Researcher: Which surface of the target does this nanobody cover?

Modeller: It covers strands and neighbouring loops on the beta-grasp domain of cytosolic glutamine synthetase from Chlamydomonas reinhardtii. Its framework lies against a largely hydrophobic patch, while CDR3 forms backbone hydrogen bonds along a strand. None of these binders has been made or assayed, so structures and outcomes alike are predictions.

Researcher: These are the sequences, each numbered sequentially rather than by an antibody scheme.

Target: GKICAEYVWIGGSMHDVRSKSRTLSTIPTKPEDLPHWNYDGSSTGQAPGHDSEVYLIPRSIFKDPFRGGDNILVMCDCYEPPK

Starting nanobody: QVQLVESGGGMVQPGGSLRLSCAASGFTLSLYSMSWVRRAPGKGPEWVSTIYGGDGRTSYADSVKGRFTISRDNAKNTLYLQMNSLKPEDTALYYCARIDGGGGIGKTVHWGQGTQVTVSS

In silico complex, binder last:
Amino acid sequence: GKICAEYVWIGGSMHDVRSKSRTLSTIPTKPEDLPHWNYDGSSTGQAPGHDSEVYLIPRSIFKDPFRGGDNILVMCDCYEPPK
Amino acid sequence: QVQLVESGGGMVQPGGSLRLSCAASGFTLSLYSMSWVRRAPGKGPEWVSTIYGGDGRTSYADSVKGRFTISRDNAKNTLYLQMNSLKPEDTALYYCARIDGGGGIGKTVHWGQGTQVTVSS
């Protein structure tokens, strides 16, 4: 079945910890199996508003003990999209 | 290879104390800024505390100031979080993290697996 993956990252400063969740149709076994994602970097001061997309690159996977089951946490780094 | 392993979590009554440990390997802990981040049930992640690389300056979220103390033992290459006067709202999974270059685009964050703290009667 489907699982919930909560992507977690550090925004514009060390105290700026953020997350958002998505549904996956397969259970990944390694970070490379996970889709890259993005978010609006203007809200964190990491990128200008009109070119504000920031990529979330999965680096590690942990089980989510509160959602349980096969649901996961995905720890991410931030990257600027290629120009 | 960088590894971070948290331990010391458990169940404790309100008003109690716990000390969390984060054993670091693959790098010299005192050269890097290290943080504790927690994630409570049904909530997003929350920054708790940072100890900065080099001089060892510390900072804390308002919700934990005066109750929690971050420290390190450079000889053991281990980060600590002393948690006193614990409250039910401190219930969470606690992670240690190495945040290269203060975070940001193109910077690496290394995370441990987390250790669970439960504060309840």

How does G104I+T108G+V109N fare in CDR3?

Modeller: It comes out far behind in the prediction. In the parent, the best design so far, binder Val109 rests on target Ile10 and hydrogen-bonds through its backbone to target Asp77, while Gly104 and Thr108 only graze the target. The candidate has no reliable pose, so I can't single out a cause.

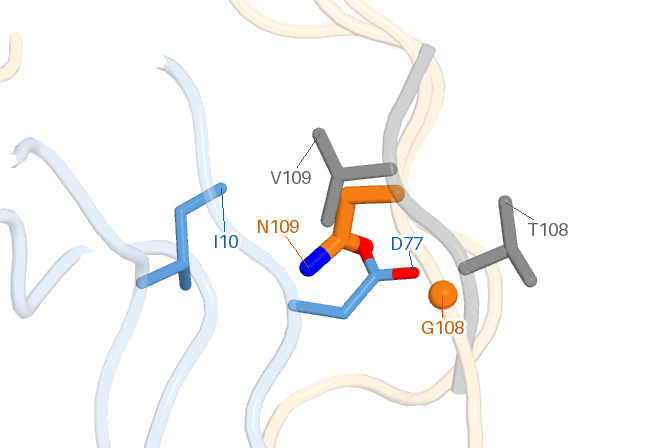
V109N+T108G near target Ile10 and Asp77, with old side chains gray, new ones orange and target residues blue. Each close-up shows one of several predicted models, with close polar atoms joined by dashes; the text counts only contacts that most of the models share.

Researcher: What about K107L+V109R?

Modeller: Predicted binding is greatly reduced, again without a dependable pose. A long, charged arginine may suit target Ile10 poorly, but the binder also loses Lys107, which brushes target Asp77.

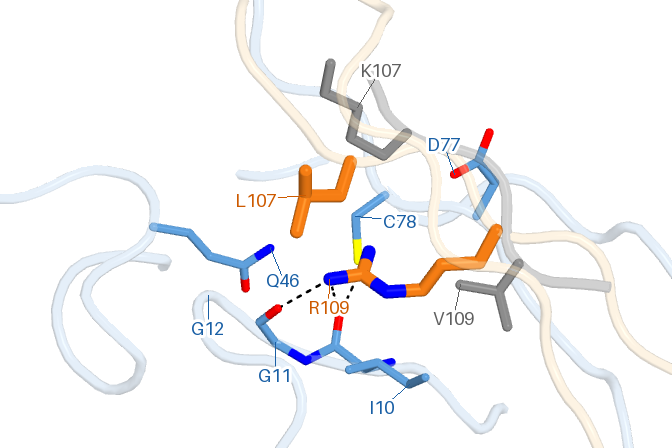
V109R+K107L beside target Ile10, Asp77 and Cys78.

Researcher: And I99F+G104F, also in CDR3?

Modeller: Predicted binding is essentially unchanged, so the parent stays. Binder Phe99 adds target Ile10 to its Met14 contact, and binder Phe104 covers target Ile10 and the loop from Gly12 to Met14. Other contacts come and go, and the added bulk brings no net benefit.

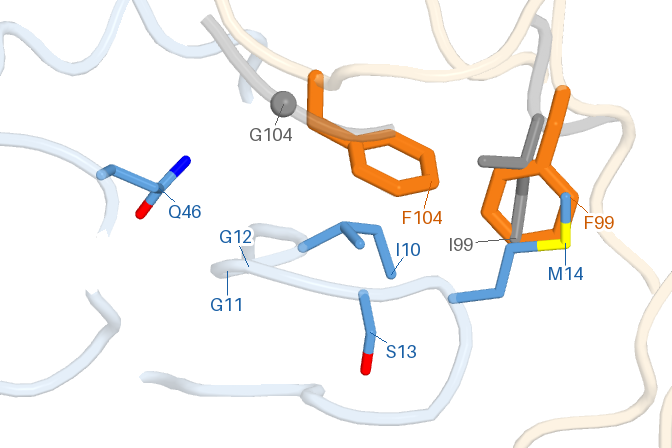
G104F+I99F with target Ile10 through Met14.

Researcher: What does I99T+G102S+V109N do?

Modeller: It is disfavored by the calculation. Binder Thr99 touches target Ile10 and Met14, Ser102 gains a hydrogen bond to the target's Gly12 backbone, and Asn109 keeps the valine's contacts. Polar groups beside hydrophobic side chains may be costly, though binder Ile105 also loses target Gln46 and Val54.

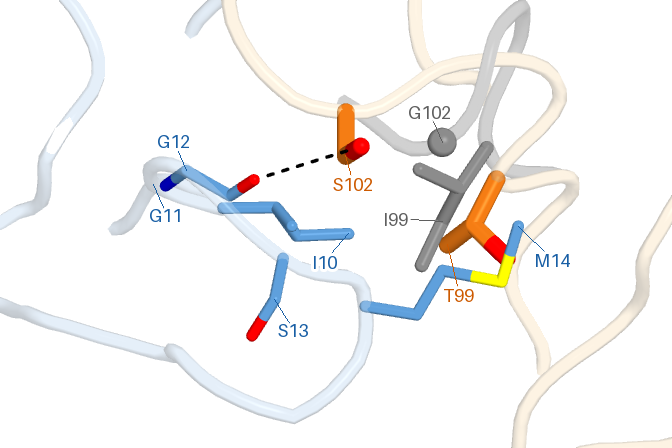
G102S+I99T near target Ile10 through Met14, with the old binder laid onto the new pose.

Researcher: How about T50V+T108H?

Modeller: This candidate is expected to be a stronger binder and becomes the parent. In CDR2, Val50 turns a glancing contact with target Met14 into packing. In CDR3, His108 lies against target Arg59 and Asp77 and hydrogen-bonds to the aspartate, which threonine hardly reaches. Either mutation could contribute.

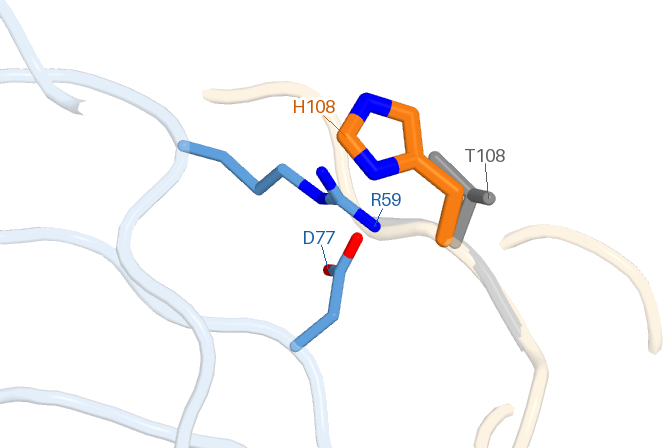
T108H beside target Arg59 and Asp77.

Researcher: What happens with I99S+K107L+H108G?

Modeller: It is computed to be highly unfavorable, and no trustworthy pose emerges. It removes both the Ile99 side chain, which sits on target Ile10 and Met14, and the histidine bonded to target Asp77. Both losses plausibly matter.

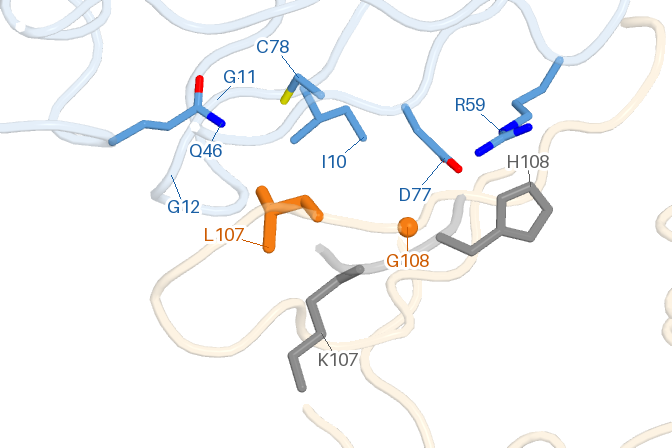
K107L+H108G near target Ile10, Arg59, Asp77 and Cys78.

Researcher: And I105P+G106Y+K107L?

Modeller: Predicted binding is improved, and these mutations carry forward. Binder Tyr106 spreads over target Ile57, Asp77 and Tyr79, hydrogen-bonding to Arg59 and Asp77. The backbone bond to target Cys78 passes from binder Gly106 to Leu107, which also meets target Ile10. Binder Pro105 packs less widely than isoleucine but pairs with the backbone of target Glu80. So K107L, present in earlier losing candidates, is tolerated in this rearranged loop.

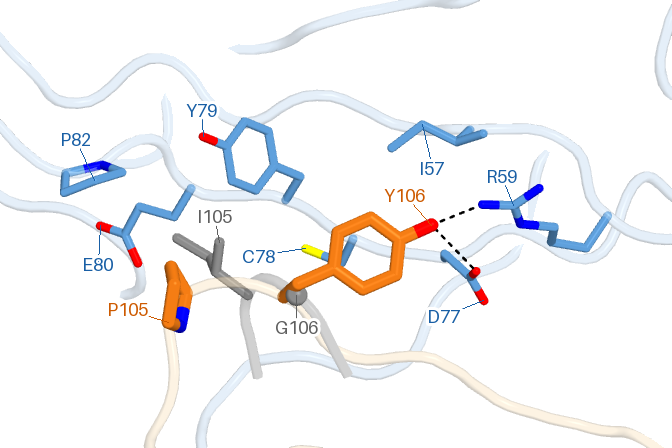
I105P+G106Y with target Ile57, Arg59 and Asp77 through Glu80.

Researcher: What of V50T+D55G in CDR2?

Modeller: It comes out level in the prediction, and the parent stays. Binder position 50 only skims the target with either residue, and position 55 makes no lasting contact. This hints that His108 mattered more than Val50 in their joint gain.

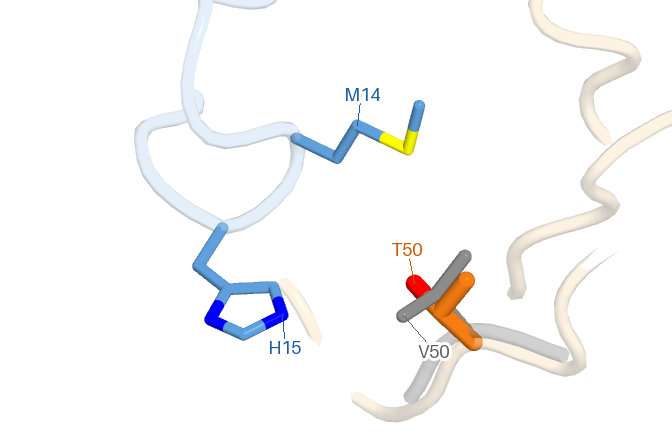
V50T beside target Met14 and His15.

Researcher: How does L29S+Y52D+I99S compare?

Modeller: It is expected to be a much weaker binder. In CDR2, Asp52 loses the tyrosine's packing on target Met14 and hydrogen bond to target His15. Binder Ser99 keeps target Met14 but loses Ile10. Position 29 in CDR1 stays off the target, so any effect there would be indirect.

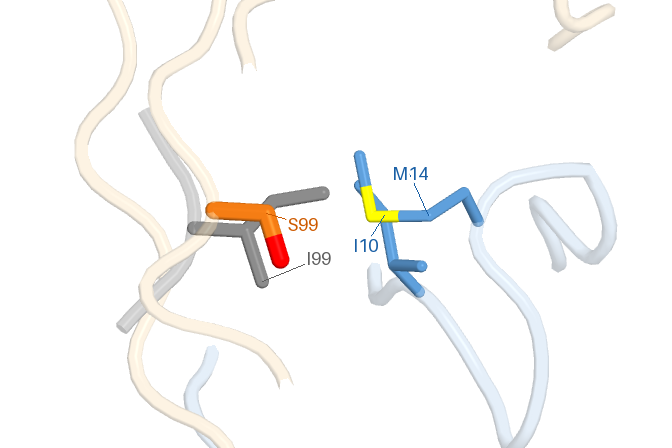
I99S with target Ile10 and Met14.

Researcher: And P105L+L107R+H108T?

Modeller: That comes out behind in the prediction. Binder Leu105 adds packing on target Glu80 and Pro82, and Arg107 bonds to the target's Gly11 backbone. However, Thr108 gives up the hydrogen bond to target Asp77 and the contact with target Arg59. Together with hydrogen bonds lost at target Met14 and His15, that may outweigh the gains.

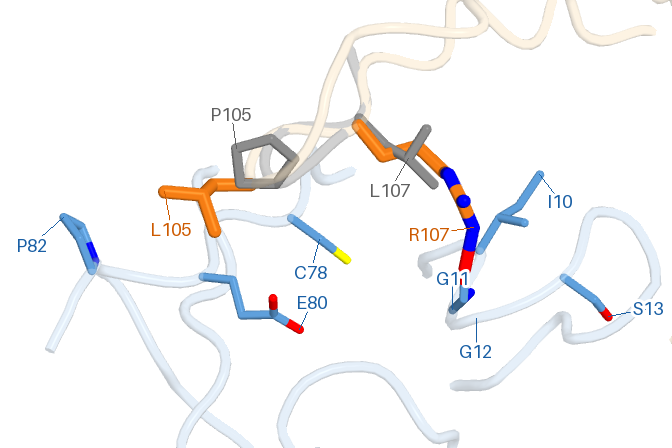
L107R+P105L near target Ile10, Gly11, Cys78, Glu80 and Pro82.

Researcher: What does Y52Q+P105N+L107K give?

Modeller: It is slightly favored by the calculation and becomes the parent. Binder Asn105 adds a hydrogen bond to the target's Glu80 backbone, and Lys107 trades leucine's packing for a bond to the target's Gly11 backbone. Both keep their backbone pairing. Binder Gln52 still touches target Met14 but loses the bond to His15. Polar side chains may suit the exposed backbone here, though no mutation is isolated.

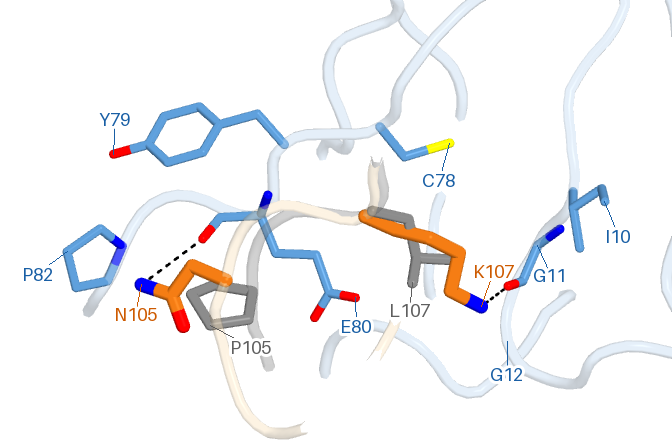
L107K+P105N with target Gly11, Cys78, Tyr79 and Glu80.

Researcher: How about N105M+K107H+H108R?

Modeller: Predicted binding is sharply reduced. Binder Arg108 loses the hydrogen bond to target Asp77 and brings positive charge near target Arg59, which probably repels it. Binder Met105 forfeits asparagine's extra hydrogen bond, while His107 preserves the lysine's bonds.

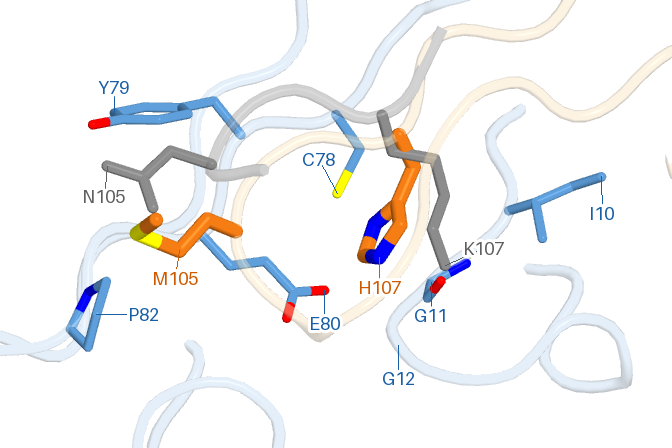
K107H+N105M near target Gly11, Gly12, Cys78, Glu80 and Pro82.

Researcher: And S33D+K107R+H108P?

Modeller: The calculation strongly disfavors it. Binder Pro108 scarcely reaches target Asp77 and may distort the loop, and Arg107 lacks the bond to target Gly11. In CDR1, Asp33 still touches target Met14, but puts a charge against that hydrophobic side chain.

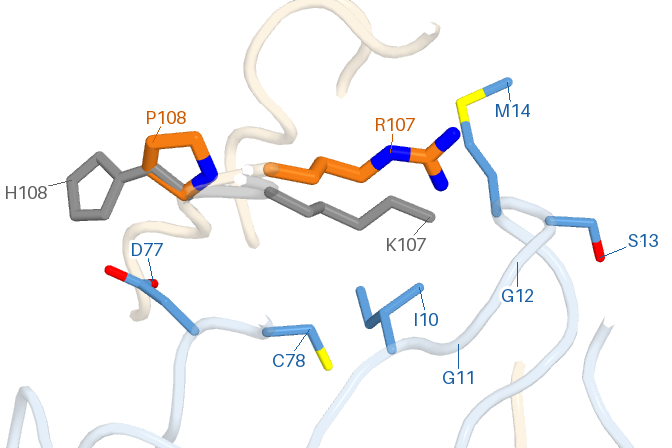
K107R+H108P beside target Gly11, Asp77 and Cys78.

Researcher: What about V50I+Q52V+Y106L?

Modeller: It falls far behind in the prediction. Binder Leu106 keeps target Tyr79 but loses Ile57 and Asp77, probably because it lacks tyrosine's reach and hydroxyl. Binder Ile50 stays on target Met14 while Val52 drops away, so CDR2 may share the blame.

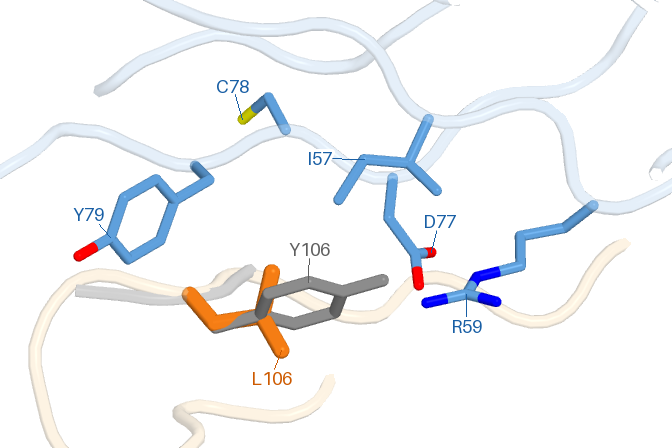
Y106L with target Ile57, Arg59, Asp77 and Tyr79.

Researcher: Which design is best overall?

Modeller: The one carrying T50V+Y52Q+I105N+G106Y+T108H, with position 107 back at lysine. It is expected to be a much stronger binder than the start, and its interface is modelled with confidence.

Final nanobody: QVQLVESGGGMVQPGGSLRLSCAASGFTLSLYSMSWVRRAPGKGPEWVSVIQGGDGRTSYADSVKGRFTISRDNAKNTLYLQMNSLKPEDTALYYCARIDGGGGNYKHVHWGQGTQVTVSS

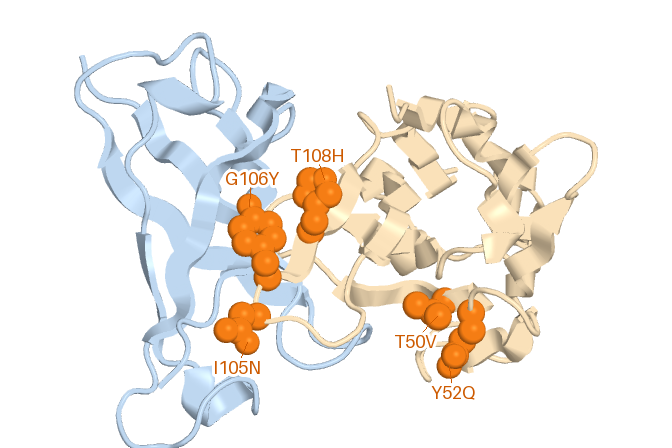
The whole final complex, with the target pale blue, the binder pale orange and side chains that differ from the start as orange spheres.

Researcher: So what does this target want from a binder?

Modeller: The predictions favor a CDR3 whose backbone pairs with target Cys78 and Glu80, with tyrosine at binder position 106 and histidine at 108 hydrogen-bonding to target Asp77. Binder positions 105 and 107 accept more variety, with a slight edge for the combination containing asparagine and lysine. Hydrophobic residues at binder 99 and 109 cover target Ile10, and tyrosine or glutamine at 52 reaches target Met14.

The framework, never varied, supplies further contacts: Pro45, Tyr95 and Trp111 lie on the hydrophobic patch, and Arg39 forms salt bridges with target Glu6 and Asp64.

Since the mutations come in groups, the cautions are inferences. The predictions argue against replacing binder His108, especially with a positive charge near target Arg59, against shortening Tyr106, and against polar residues at 99 or 109 or aspartates beside target Met14.